User: Which surface of the target does this nanobody cover? The target is large ribosomal subunit protein uL13, from a candidate phylum of bacteria.

Target: MKRQSHTIDASGQVLGRMATKIAVLLQGKQKPHFVRYQDMGDFVVVKNVEKMKITGKKIGQKKYYYHSGYLGGLKELPLKKLFKKNPIEVLKKAIYGMLPKNKLRAKQIKRLKFE

Starting nanobody: EVQLVESGGGLVQPGGSLRLSCAASGRTSSIKNYAWFRQAPGQEREFVAGILEEFGSTLYADSVRGRFTNSRDNSKNTLYLQMNSLRAEDTAVYYCAANSSRRGFDEEDFYESGYWGQGTLVTVSS

Predicted complex (target, then binder):
Amino acid sequence: MKRQSHTIDASGQVLGRMATKIAVLLQGKQKPHFVRYQDMGDFVVVKNVEKMKITGKKIGQKKYYYHSGYLGGLKELPLKKLFKKNPIEVLKKAIYGMLPKNKLRAKQIKRLKFE
Amino acid sequence: EVQLVESGGGLVQPGGSLRLSCAASGRTSSIKNYAWFRQAPGQEREFVAGILEEFGSTLYADSVRGRFTNSRDNSKNTLYLQMNSLRAEDTAVYYCAANSSRRGFDEEDFYESGYWGQGTLVTVSS
């Protein structure tokens, strides 16, 4: 099975729409002979991830949670702040959440690269 | 019904750079895949770079990866192939091609039902 390597420029592209397209490519679902139990996914290299757009009401409402340590309190981090600090992780998390929960998921996400 | 016109070919020294253009016109809204192919004298036409419109992604032949950049001008319906670090083996007639296949990117679809430009000659010579 031949794997293709796709390059995507994230500049000006909307996070959710782009993440959906990348998830399709990482699974190989665009291929005419796709079967869900075979590892048919392609490589995807994303350029300029810091220049992607996050639009709509979700940007103001979406939160990420983390632990603060000693007191065990669950903390919230707005998507806007996480994107500012680590845009790669924002896109990775969106894509990972769109991949099927199966044995192939770990292999599929490893084919996602950033420049 | 779709017309493709290449330009930008010419003579360049090894290590030099050149940018090819492909202007698309006609019923371009149905096009799902674009590609650059090239053909050296006495050789078969070979894939160089491609664009999947649905995904906004580009593909490259191994021989040009890292040296060539395929891109699109959203406002002018024009594709570009930026060729850097040119080598004598890059000498060829370069063709722009397009097709409406929804089967993912497959080079055979360009030969079966693709539209082709007239070609533009690139010569890399010391």

Expert: It covers a strand near the target's N-terminus (Q4 to I8), one face of a helix (K21, V24, L25) and the following loop around Q30. The binder's CDR2 makes most of the contacts, while F105 in CDR3 hydrogen-bonds through its backbone to the target's Q4. Numbering runs sequentially along each chain, without an antibody scheme. All the complexes here are models, so every binding outcome is a prediction rather than a measurement.

User: The first round is F55W. The binder's F55 rests against the target's K21, V24, L25 and Q30. What does a larger ring do?

Expert: It is computed to be strongly unfavorable, and the variant has no reliable pose. Phenylalanine probably fits this largely nonpolar patch closely, leaving little room for tryptophan.

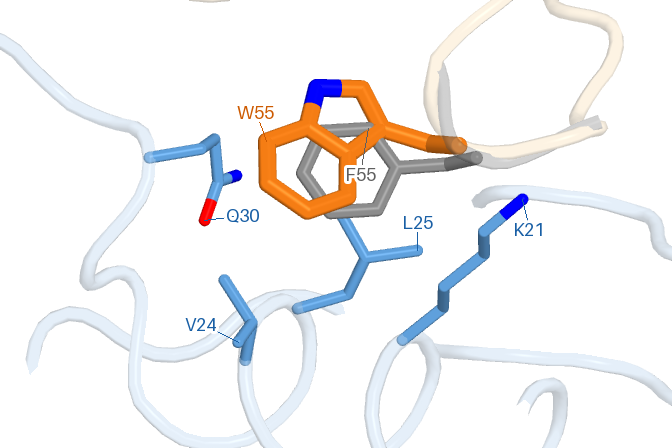
F55W beside the target's K21, V24, L25 and Q30, with the old side chain gray, the new one orange and target residues blue. Only one of the repeated predictions is pictured each time, with dashes for its possible hydrogen bonds; some don't hold up in repeat predictions, and the text doesn't count them.

User: The binder's S57 hydrogen-bonds to the target's H6 and lies against H6 and I8. What about S57T?

Expert: This edit is computed to be very unfavorable, with no dependable placement of the binder. Threonine keeps the hydroxyl, so its extra methyl group may crowd the strand or turn that hydroxyl away.

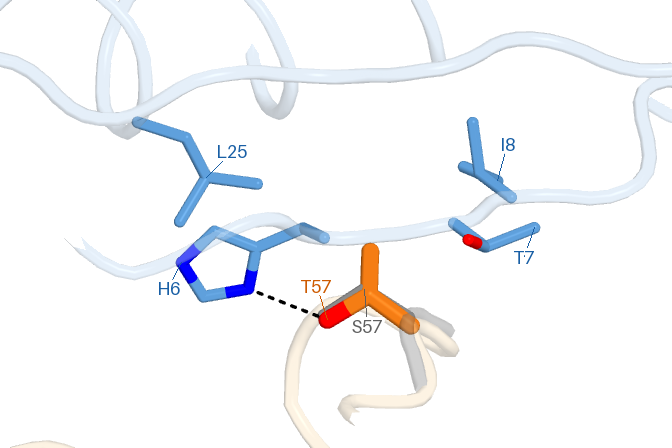
S57T with the target's H6, T7, I8 and L25.

User: The binder's E54 makes a backbone hydrogen bond to the target's K21. How does E54G fare?

Expert: Removing the side chain is computed to be highly unfavorable, and the pose becomes uncertain. A backbone bond alone doesn't explain that. Glutamate may steady the loop or complement the positive charge around K21.

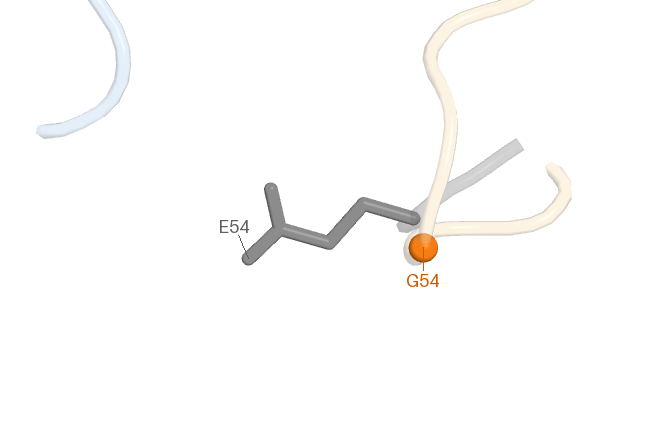
E54G, with no target residue near enough to draw.

User: Back at the serine that touches the target's H6 and I8, what does S57Q do?

Expert: The effect is computed to be large and unfavorable, again without a trustworthy pose. Glutamine and threonine can both hydrogen-bond, but both are bigger than serine, which suggests a tight space.

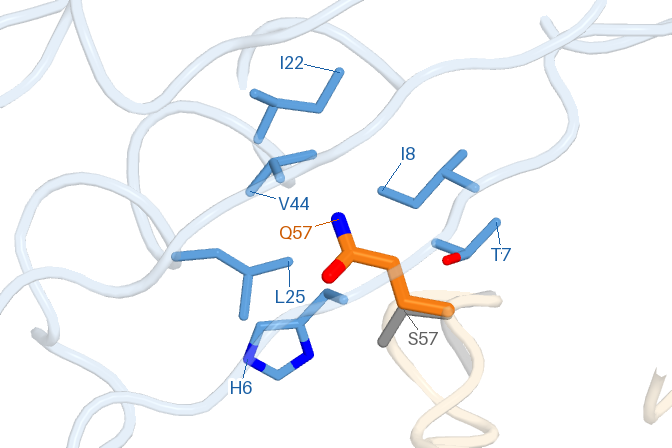
S57Q laid onto the earlier design's pose, with the target's H6, T7, I8, I22, L25 and V44.

User: The binder's G56 only grazes the target's T7 and I8. What happens with G56Y?

Expert: Tyrosine is computed to be unfavorable, though less severely than the earlier edits. No convincing pose emerges. The CDR2 turn may need a backbone shape that glycine adopts easily, or lack room for a ring.

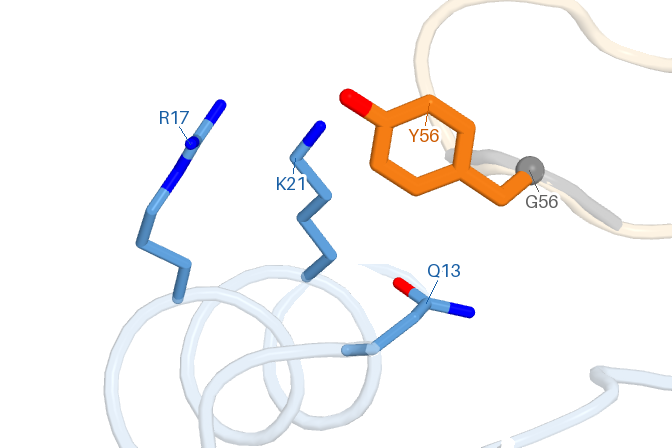
G56Y with the target's Q13, R17 and K21.

User: The binder's L59 lies along the target's Q4, S5 and H6. How about L59Y?

Expert: That is computed to be sharply unfavorable, and the binder cannot be placed with confidence. A long, rigid ring may sit poorly against the strand where leucine fits.

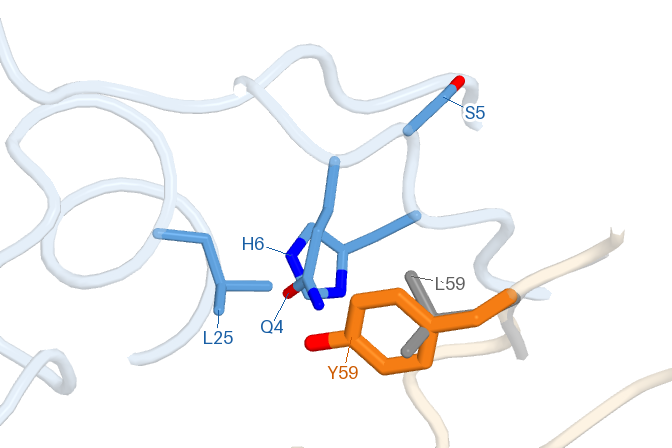
L59Y laid onto the earlier design's pose, with the target's Q4, S5, H6 and L25.

User: And L59H, putting a smaller ring in place of the leucine on Q4, S5 and H6?

Expert: Histidine is also computed to be strongly unfavorable, leaving the pose unresolved. Both replacements are flat and more polar than leucine, so the site seems to prefer an aliphatic side chain.

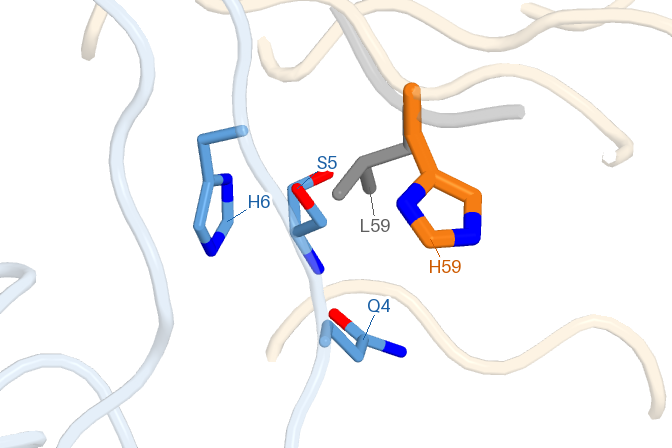
L59H with the target's Q4, S5 and H6.

User: The binder's T58 pairs backbone to backbone with the target's T7, and its side chain also hydrogen-bonds to that backbone. What does T58N do?

Expert: It is computed to be favorable, and this variant becomes the current lead. N58 keeps the backbone pairing but loses the side-chain bond, which therefore appears dispensable. The contacts don't account for the gain.

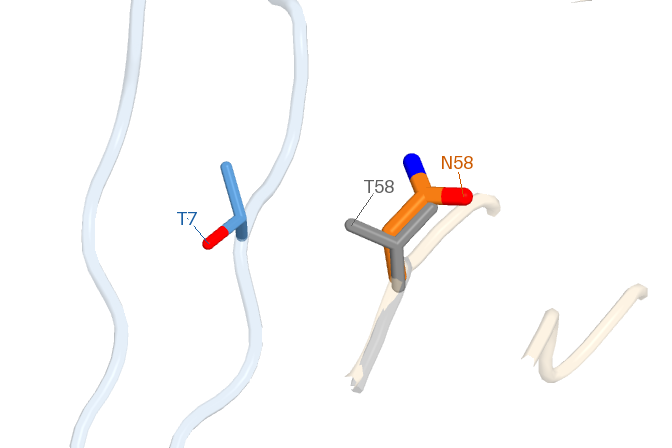
T58N with the target's T7.

User: In the current lead, G104 of CDR3 shares a backbone-to-backbone hydrogen bond with the target's Q30. What about G104R?

Expert: Arginine is computed to be unfavorable, so glycine stays. R104 leans on the target's K31 and P32, and the bond to Q30 disappears. The new packing may not repay that loss, especially with a positive charge beside K31.

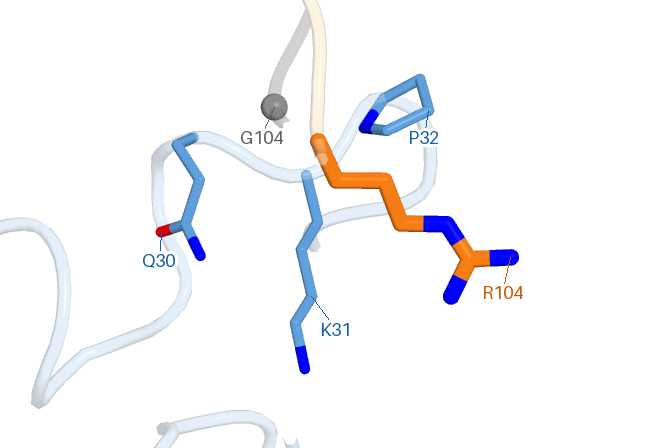
G104R with the target's Q30, K31 and P32.

User: Next door, the binder's R103 touches the target's P32. How does R103S compare?

Expert: This one is computed to be roughly neutral and isn't carried forward. Serine still touches P32, suggesting that arginine's length and charge add little here.

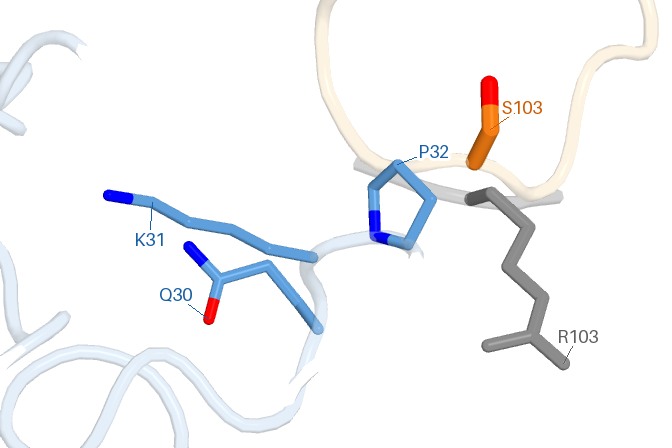
R103S with the target's Q30, K31 and P32.

User: E54 still has its backbone bond to the target's K21. What does E54M do?

Expert: Methionine is computed to be very unfavorable, and no credible pose results. It is about as long as glutamate, yet fares poorly as glycine does, which points toward the acidic group as the important feature.

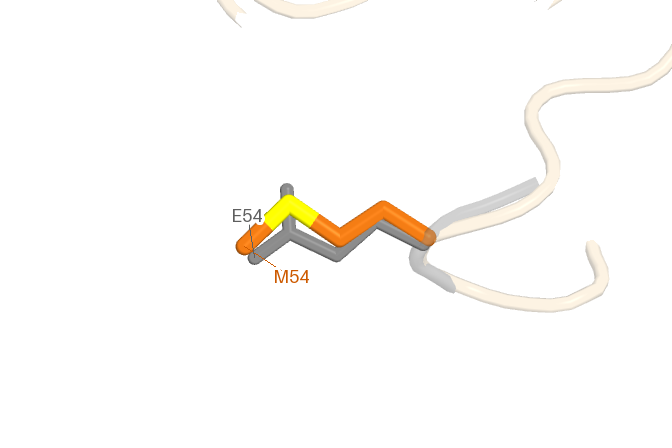
E54M, with no target residue close enough to show.

User: What about G104F, at the glycine whose backbone bonds to the target's Q30?

Expert: Phenylalanine is computed to be favorable and joins T58N in the current lead. The backbone bond goes, but the ring packs against the target's Q30, K31 and P32. The binder's R103 shifts from P32 to Q30, and E54 loses its bond to K21. An uncharged ring probably covers proline and the neighboring side-chain carbons well, without the repulsion arginine may bring.

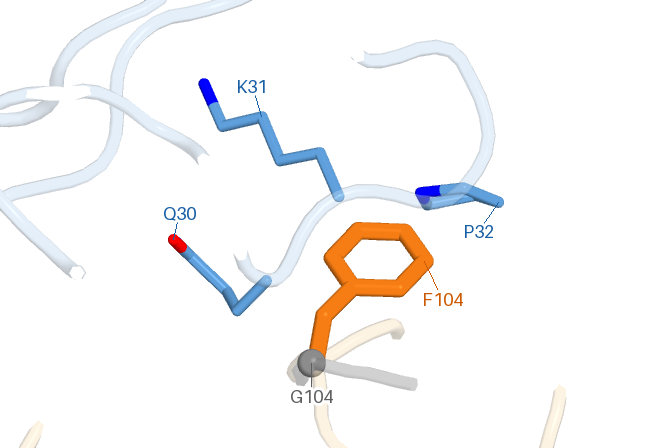
G104F with the target's Q30, K31 and P32.

User: E54 now only brushes the target's K21. How does E54R do in this setting?

Expert: Reversing the charge is computed to be highly unfavorable, with no reliable pose. Glutamate seems to matter even with little direct contact, perhaps through longer-range attraction to the lysine.

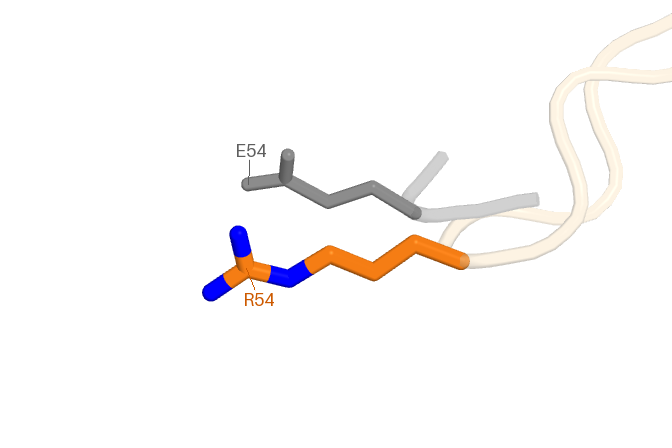
E54R laid onto the earlier design's pose, with no target residue near enough to draw.

User: The binder's E108, in CDR3, has no lasting contact with the target. What does E108R do?

Expert: The swap is computed to be favorable, so the current lead becomes T58N/G104F/E108R. R108 makes no stable contact either, but E54 regains its backbone bond to the target's K21. The effect may be indirect, perhaps through the shape of CDR3, and the contacts don't settle it.

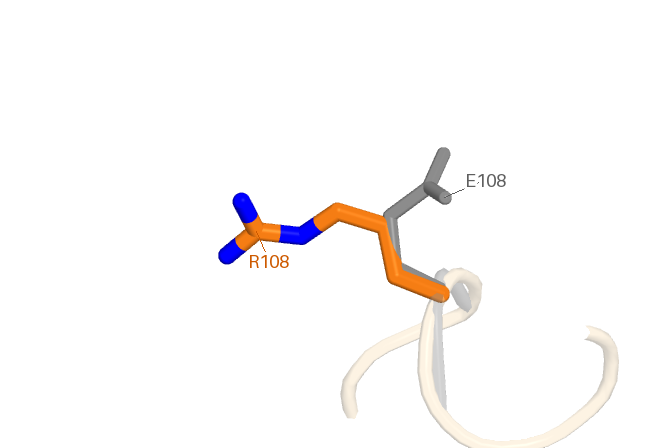
E108R, with no target residue close enough to show.

User: With E54 bonded to K21 again, what does E54R do in this lead?

Expert: Once more it is computed to be strongly unfavorable, and glutamate stays. R54 loses the bond and only skims the target's K21, V24 and Q30. The binder's L59 picks up contact with H6, while F104 loses a contact it has with Q4 in the lead. Every replacement tried at 54 removes the negative charge, the likeliest common cause.

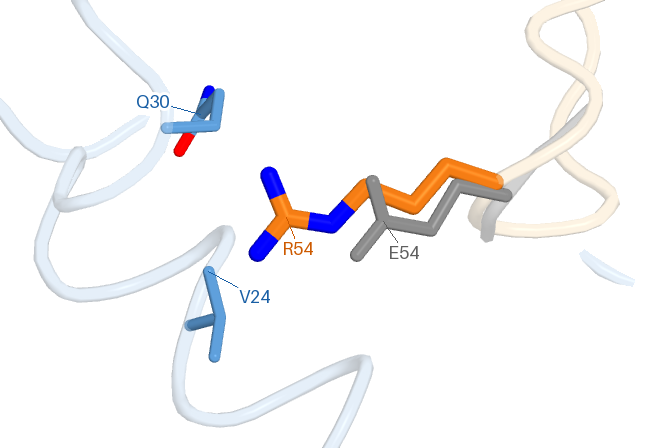
E54R with the target's V24 and Q30.

User: Which design comes out best overall?

Expert: T58N/G104F/E108R, which is computed to be far more favorable than the start, although its modeled interface is only moderately certain.

Final nanobody: EVQLVESGGGLVQPGGSLRLSCAASGRTSSIKNYAWFRQAPGQEREFVAGILEEFGSNLYADSVRGRFTNSRDNSKNTLYLQMNSLRAEDTAVYYCAANSSRRFFDERDFYESGYWGQGTLVTVSS

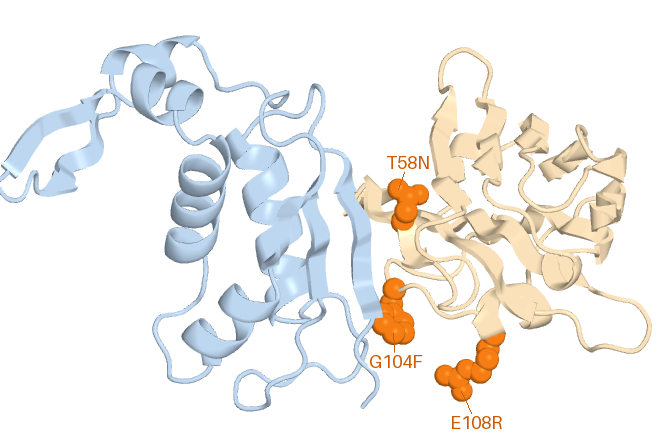
The whole final complex, with the target pale blue, the binder pale orange and the side chains that differ from the start as orange spheres.

User: So what does this target want from a binder?

Expert: The predictions favor a closely fitted CDR2. Against the target's helix, that means an acidic residue at binder position 54, near K21, and phenylalanine at 55, covering K21, V24, L25 and Q30. Along the strand, they favor glycine at 56, a small serine at 57 bonded to H6, backbone pairing with T7 at 58, where asparagine outperforms threonine, and an aliphatic leucine at 59 against Q4.

In CDR3, they favor an uncharged aromatic ring at 104, spanning the target's Q4, Q30, K31 and P32, while the binder's F105 keeps its backbone bond to Q4. Position 103 tolerates serine, and arginine is preferred to glutamate at 108 for reasons that remain unclear.

The changes they suggest avoiding are extra bulk at 55 to 57, polar rings at 59, arginine at 104 and loss of the acid at 54.